The surface this antibody covers on its target, a muconolactone delta-isomerase family protein from Flammeovirgaceae, combines helix, loop and β-strand, with acidic side chains set among hydrophobic ones.

Target: MNYYMVDINLHREQSQNFKELIPKQKSFFHRLMHEGKILDYALSLDKSKIWISFSARSEKEVSDIISKFPLIDFFEVDVHPLAFQNRMNVLIPKVSLN

Starting antibody Fv: VH: QVQLQESGPGLVAPSQSLSITCTVSGFSYLLHTVNWVRQPPGKGLEWLGMIGISGETFYNSALKSRLSISKDNSKSQVFLKMNSLHTDDTARYYCARDKFFSAAYWGQGTTLTVSS VL: DIVLTQSPASLSASVGETVTITCRASGNLDNDVAWYQQKQGKSPQLLVYSTSNLADGVPSRFSGSGSGTQYSLKINSLQPEDFGSYYCQHTGPSSRTFGGGTKLEIK

Predicted starting complex, target first:
């Protein structure tokens, strides 16, 4: 199991076609998170950047997934293999549910 | 480092077809838009077309009927094909990879001479 | 297709001078404009993207500006290495038209 950081830049002005694809892109992200392929993602405050943490078997697998993103042609993408990634992985206390 | 290298036939007769390969080093999978640009001797730059990350292609409308761009992402290669060559197609042909949605990285170009 | 008209076509200037090159479009470019420098016998190099952003390693004496149909590249305090040809380009989503170029020569 390998980890990758994916940097996305959104410098191009958003068009109506871009806006129509946002729901499909979000659905695609949510599916990948459910499958354990995306660990998290974040959008910059100025909305010009997205960072995505991937877990995959290879860089080729990451790239193949990314190439199918609904918004891929509006994205400038860089893929970075990671030596490691530390994440908080704790049980959620039942106290918050009571 | 990102490097691009064009490879083409150099000399071709009129009415024949051109095939040029652009190899983009530094990646195991091509996740970049690639442009094709030519420059006739002593003249300016002319955009020929591009292929996006999705594989969608766009062409200079004046040349569209003669052009075909394709790619192999796993080999990081992009291909330009141009049919029905004229002597006016004599030029240096460049491939260029996008960054910031602009042609940020250029190959050194390959010269095509169209001559009988 | 959008037509780009670049002016002047050629320009002579001395080291230390400030010059401005203009790019006028037949339609709105939505700030999708790049500028390139090409020295004799070399490949073009990106200078400016999205109207006003300098590419990596480009000196701050270069600046881009404009909106709508009119854009400019300004070079303050010309250096010997700045002589060459300059091109504007519409960096649209489906078309990437170049201007006709400006040759900048030493006076």

The prefixes H: and L: mark the antibody's heavy and light chains, each numbered sequentially, and unprefixed residues belong to the target. All structures and outcomes here are computed predictions rather than measurements.

The first mutant combines H:G52F, L:D32R and L:P93Y. H:Gly52 in CDR-H2 grazes Asp73, while L:Asp32 in CDR-L1 and L:Pro93 in CDR-L3 make no lasting contact. Due to these substitutions, the predicted interaction is reinforced, and the mutant becomes the working design. H:Phe52 packs against Asp73, L:Tyr93 against Asp73 and Phe74, and L:Arg32 hydrogen-bonds to His11 and the Arg12 backbone. H:Lys99 also gains a salt bridge to Asp78. Longer side chains probably fill unused space, and exchanging an acid for a base suits this acidic surface.

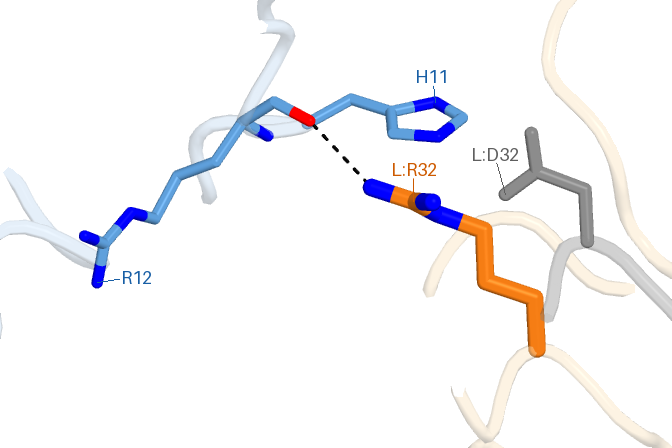
L:D32R beside His11 and Arg12, with the old side chain gray, the new one orange and target residues blue. Here and below, any dashes link polar atoms that lie close in one sampled model; the description keeps to bonds found in a majority of the models.

H:Y29F, H:F52L and L:T91K come next. H:Tyr29 in CDR-H1 lies against Ser63 and hydrogen-bonds to Ser67, H:Phe52 rests on Asp73, and L:Thr91 has no steady partner. Against the target, this variant is predicted to perform on par with the working design, which stays. H:Phe29 loses the helix contacts, H:Leu52 still meets Asp73, and L:Lys91 remains unengaged. New contacts elsewhere, including H:Leu31 with Val77, may offset the loss.

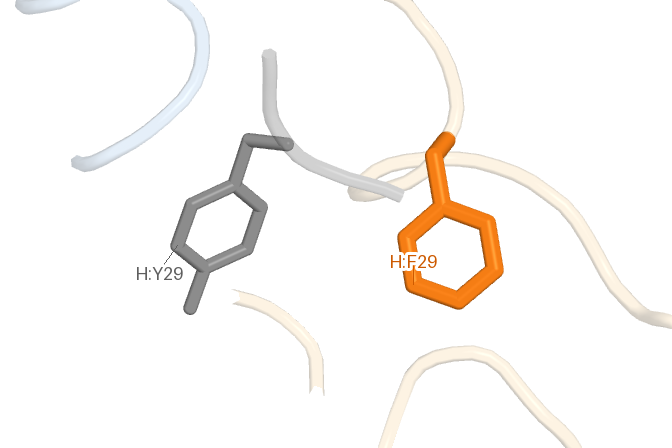
H:Y29F, with the earlier binder laid onto the new pose and no target residue near enough to draw.

Another mutant joins H:Y29H to H:S54K and H:F101Q. H:Tyr29 touches Ser63 and Ser67, H:Ser54 hydrogen-bonds to Asp73, and H:Phe101 in CDR-H3 lies across Asn9, Leu10, His11 and Glu76. In this model, the substitutions appear to leave the binder worse at binding the target. The pose shifts: H:His29 disengages, H:Lys54 rests on Ile72, and H:Gln101 only brushes His11. Losing both the serine's bonds and the ring's broad packing is a likely cause.

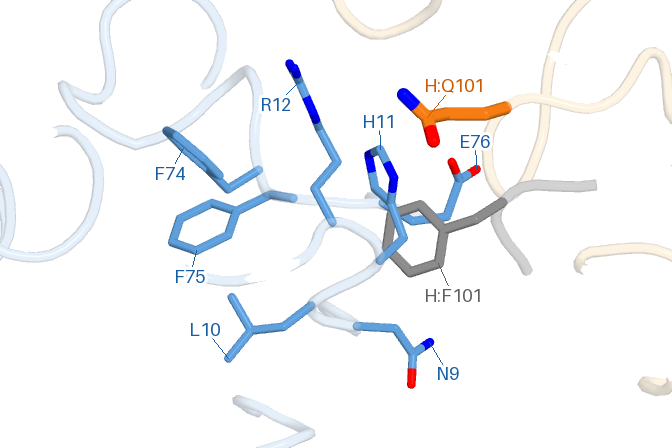
H:F101Q among Asn9, Leu10, His11, Phe74 and Glu76.

H:F52W and H:F101H exchange the ring on Asp73 and the ring beside His11 for other aromatics. If the binder undergoes both, its complex is expected to form less readily. H:Trp52 keeps Asp73, while H:His101 packs on His11 and Phe74 and bonds to the Asp73 backbone. However, the pose moves, the Asp78 salt bridge breaks, and L:Arg32 loses its bond to Arg12. The bulkier tryptophan or the more polar histidine may unsettle the fit.

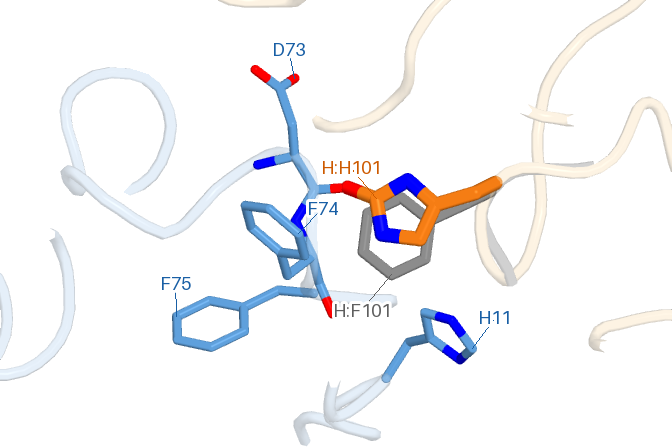
H:F101H near His11, Asp73, Phe74 and Phe75, with the earlier binder laid onto the new pose.

H:S54R and H:K99A replace the serine bonded to Asp73 and the lysine paired with Asp78. Due to this pair, the predicted interaction is severely undermined. No reliable pose emerges, so any explanation is tentative: arginine may be too long for the serine's place, and alanine cannot form a salt bridge.

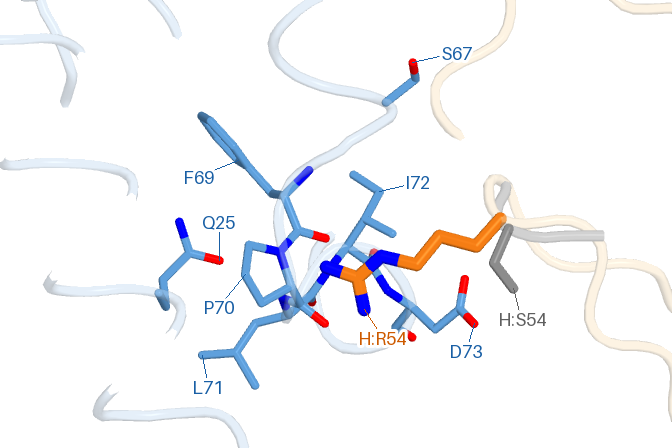
H:S54R laid onto the earlier design's pose, near Ser67, Ile72 and Asp73.

H:F100Y and H:F101L alter neighbours in CDR-H3. H:Phe100 makes a backbone hydrogen bond to Glu76, and H:Phe101 covers the strand around His11. Against the target, the variant performs about as well as the working design in the prediction, and is not adopted. H:Tyr100 preserves the bond, while H:Leu101 packs on His11 alone. The Asp78 salt bridge and the contacts of L:Arg32 with His11 disappear, so the contacts do not explain the even result. Hydrophobic character may matter more than a ring at H:101.

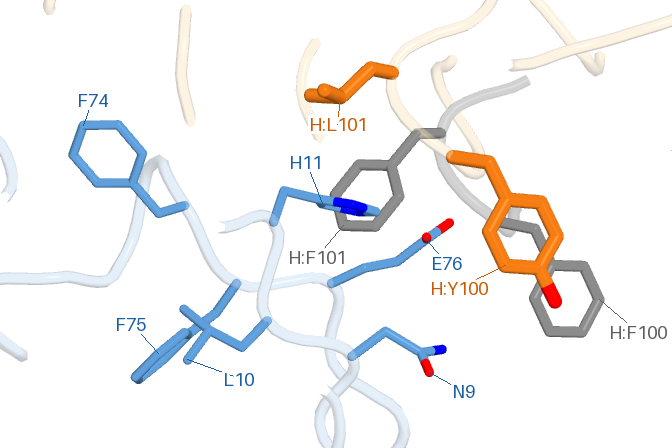
H:F101L and H:F100Y beside Asn9, His11, Phe75 and Glu76.

H:L31Y enlarges a CDR-H1 residue resting on Ser63, and H:D98N neutralizes one that skims Glu76. In the model, they appear to leave the binder less able to bind. H:Tyr31 extends to Ile66, Val77 and Val79 and forms a backbone bond with Val77, while H:Asn98 stays marginal. Yet H:Tyr29 leaves Ser63 and the Asp78 salt bridge is lost. The larger ring may gain its contacts at its neighbours' expense, or H:Asp98 may help shape CDR-H3.

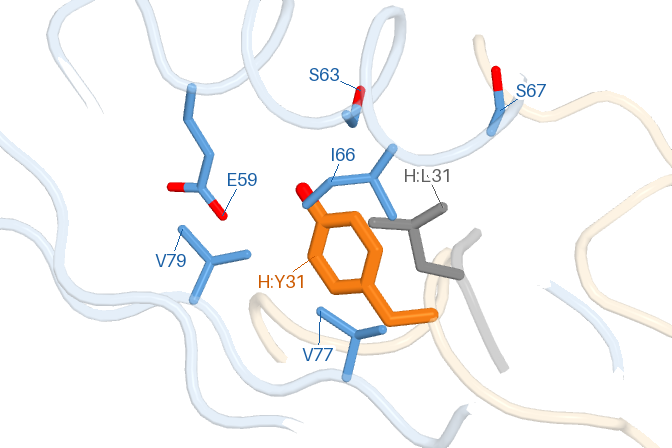
H:L31Y among Ser63, Ile66, Val77 and Val79.

H:I53V shortens the side chain lying on Ser67 and Ile72, and H:F100H changes the residue whose backbone bonds to Glu76. With both, the complex is expected to form more readily, and this mutant becomes the working design. Each new residue keeps its predecessor's contacts, and H:Tyr29 stops packing on Ser63. Nothing in these contacts accounts for the gain.

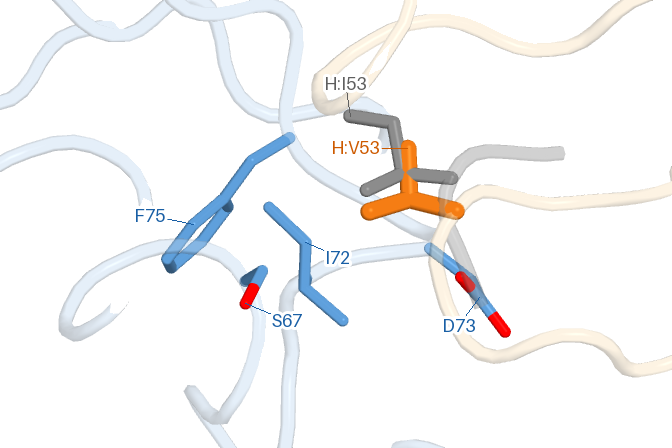
H:I53V beside Ser67, Ile72, Asp73 and Phe75.

H:V34F, H:K99R and L:T91L follow. H:Val34 has no steady target contact, H:Lys99 now merely grazes Glu76, and L:Thr91 brushes His11. Due to the trio, the modelled interaction is reinforced, and all are carried forward. H:Arg99 forms a salt bridge with Asp78, plausibly because its long, flat guanidinium end meets the carboxylate more easily than lysine's amine does. H:Phe34 and L:Leu91 have no lasting partner on the target, though they could help indirectly.

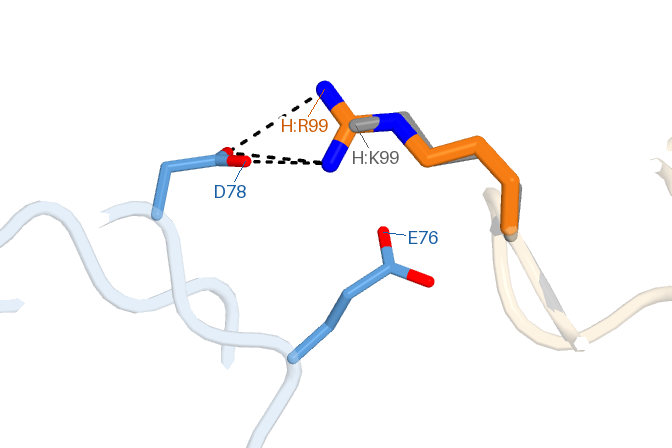
H:K99R with Glu76 and Asp78.

The next mutant carries H:L31S, H:D98K and H:H100K. H:Leu31 now sits against Ser63, Ile66, Ser67 and Val77, H:Asp98 skims Glu76, and H:His100 bonds to Glu76 through its backbone. Against the target, this variant is predicted to perform far worse than the working design. Its placement is too uncertain to assign contacts. Serine would give up leucine's hydrophobic packing, and lysines flanking H:Arg99 might distort the loop.

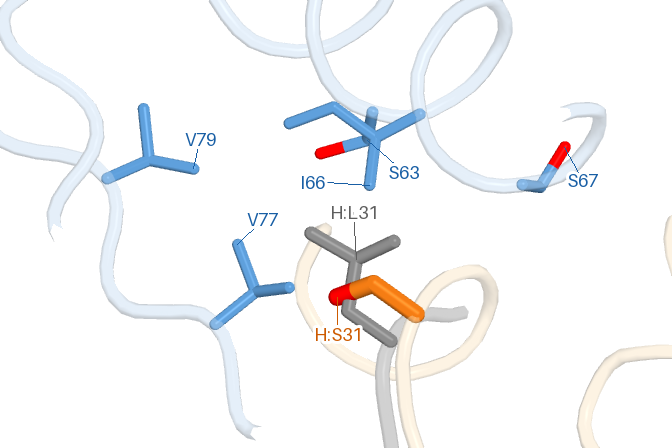
H:L31S beside Ser63, Ile66, Ser67, Val77 and Val79.

H:S28D, H:S54P and H:R99K change a serine grazing Glu59, the serine bonded to Asp73, and the arginine paired with Asp78. In this model, they appear to leave the binder much worse at binding. H:Asp28 makes no steady contact, H:Pro54 rests on Ile72, and H:Lys99 loses the salt bridge. Proline has neither a hydroxyl nor a backbone NH to offer Asp73, and the neighbouring bond from H:Val53 also vanishes. Since lysine serves at H:99 in earlier working designs, proline is the stronger suspect.

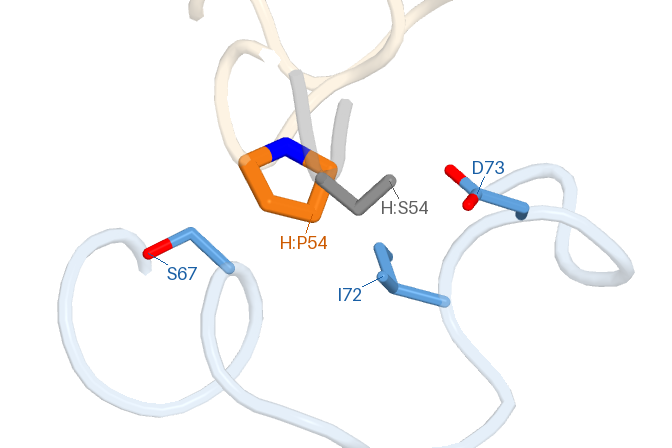
H:S54P near Ser67, Ile72 and Asp73.

H:L30R, H:S54I and L:Y93N replace a leucine brushing Ser63 and Asp64, the serine on Asp73, and the tyrosine on Phe74. If the binder undergoes all three, its complex is expected to form far less readily. The prediction settles on no dependable arrangement. Isoleucine lacks the hydroxyl for Asp73 and asparagine the ring for Phe74, so both sites probably suffer.

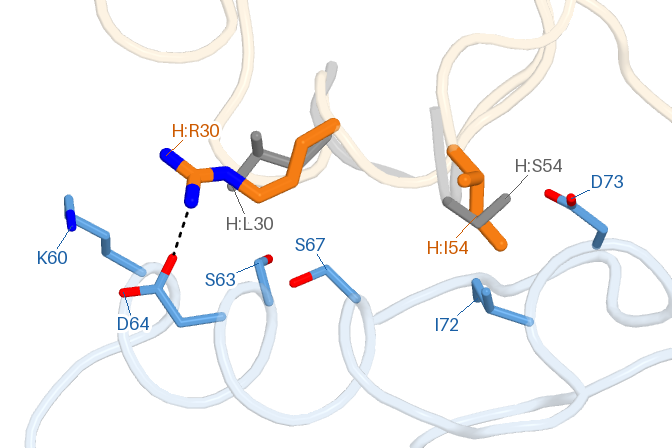
H:S54I and H:L30R near Ser63, Asp64, Ile72 and Asp73.

H:F58Y in CDR-H2 and L:S95L in CDR-L3 change residues with no steady hold on the target. The predicted interaction is undisturbed by them, and the working design stays. Neither new side chain engages the target, which probably explains the indifference.

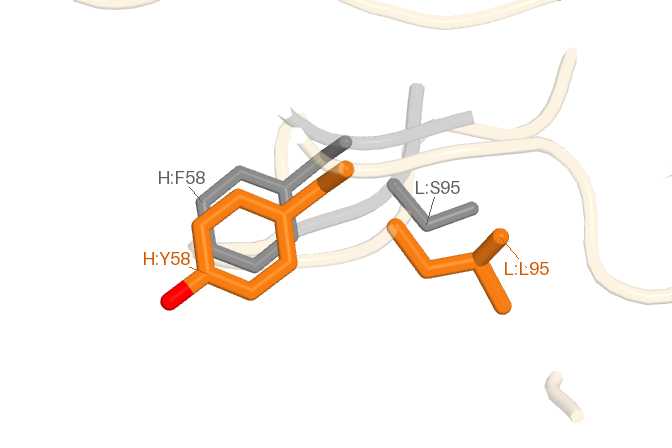
H:F58Y and L:S95L, with no target residue near enough to draw.

H:F52N, H:H100Y and H:F101Q alter the ring on Asp73, the histidine bonded to Glu76, and the ring spanning Asn9, His11 and Glu76. Against the target, the variant's predicted performance falls below the working design's. H:Asn52 and H:Tyr100 keep the old contacts. H:Gln101 hydrogen-bonds to His11 but gives up Asn9 and Glu76, while L:Arg32 loses His11 and L:Tyr93 loses Phe74. Polar amides seem poor replacements for the rings' packing.

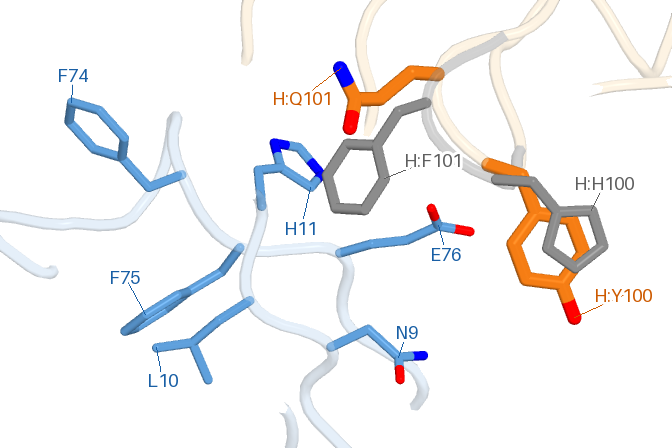
H:F101Q and H:H100Y beside Asn9, His11, Phe74 and Glu76.

H:R99N, H:F101H and L:R32K replace the partner of Asp78, the ring beside His11, and an arginine that engages His11, the Arg12 backbone and Glu13. In this model, they appear to weaken binding. H:Asn99 bonds to Glu76 instead of Asp78, H:His101 and L:Lys32 make only glancing contacts, and the bond from H:His100 moves from Glu76 to Asp73. Lysine keeps the charge but seemingly cannot reproduce arginine's spread of hydrogen bonds, although the other substitutions may contribute as much.

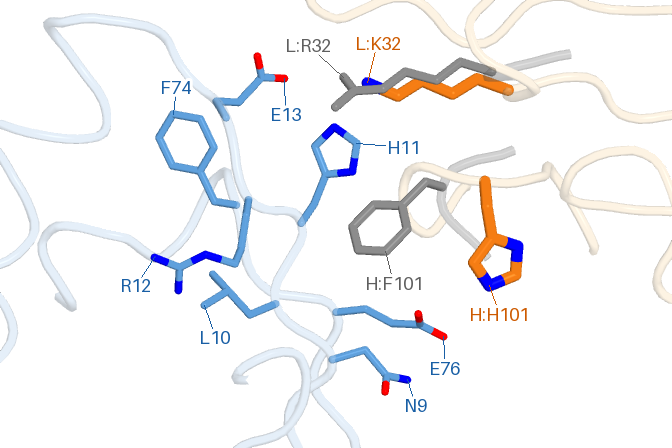
H:F101H and L:R32K near His11, Arg12, Glu13 and Glu76.

The best design overall carries H:V34F, H:G52F, H:I53V, H:K99R, H:F100H, L:D32R, L:T91L and L:P93Y. It is predicted to bind far better than the starting antibody, with a confidently modelled interface.

Final design: VH: QVQLQESGPGLVAPSQSLSITCTVSGFSYLLHTFNWVRQPPGKGLEWLGMIFVSGETFYNSALKSRLSISKDNSKSQVFLKMNSLHTDDTARYYCARDRHFSAAYWGQGTTLTVSS VL: DIVLTQSPASLSASVGETVTITCRASGNLDNRVAWYQQKQGKSPQLLVYSTSNLADGVPSRFSGSGSGTQYSLKINSLQPEDFGSYYCQHLGYSSRTFGGGTKLEIK

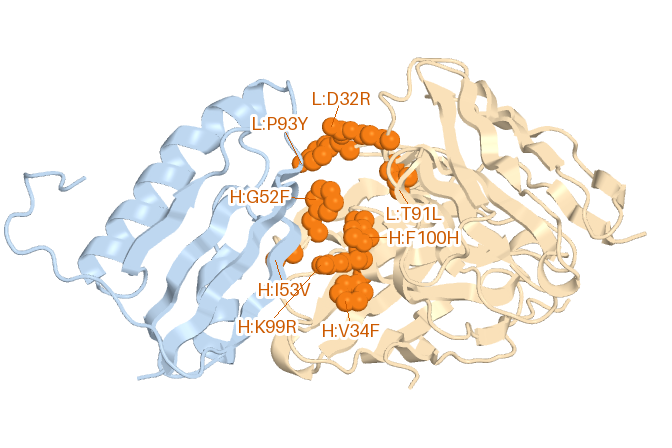
The whole final complex, with the target pale blue, the binder pale orange and side chains that differ from the start as orange spheres.

Because every mutant combines substitutions, the preferences of individual positions remain inferences. Around Asp73, the predictions favor a small hydrogen-bonding serine at H:54, valine at H:53 against Ser67 and Ile72, and phenylalanine at H:52, where leucine also seems acceptable. They favor leucine at H:31 between the helix and Val77, and tyrosine at L:93 on Phe74. Beside His11 they favor a hydrophobic side chain at H:101, with phenylalanine covering the most ground. H:100 bonds to Glu76 through its backbone and accepts several rings, with histidine in the best design. Arginine suits both H:99, facing Asp78, and L:32, facing His11, Arg12 and Glu13.

The predictions disfavor mutants with bulky residues or proline at H:54, polar residues at H:101, or changes to H:Leu31 together with H:Asp98. Positive charge appears useful on this acidic surface where it reaches a partner without displacing existing hydrogen bonds or packing.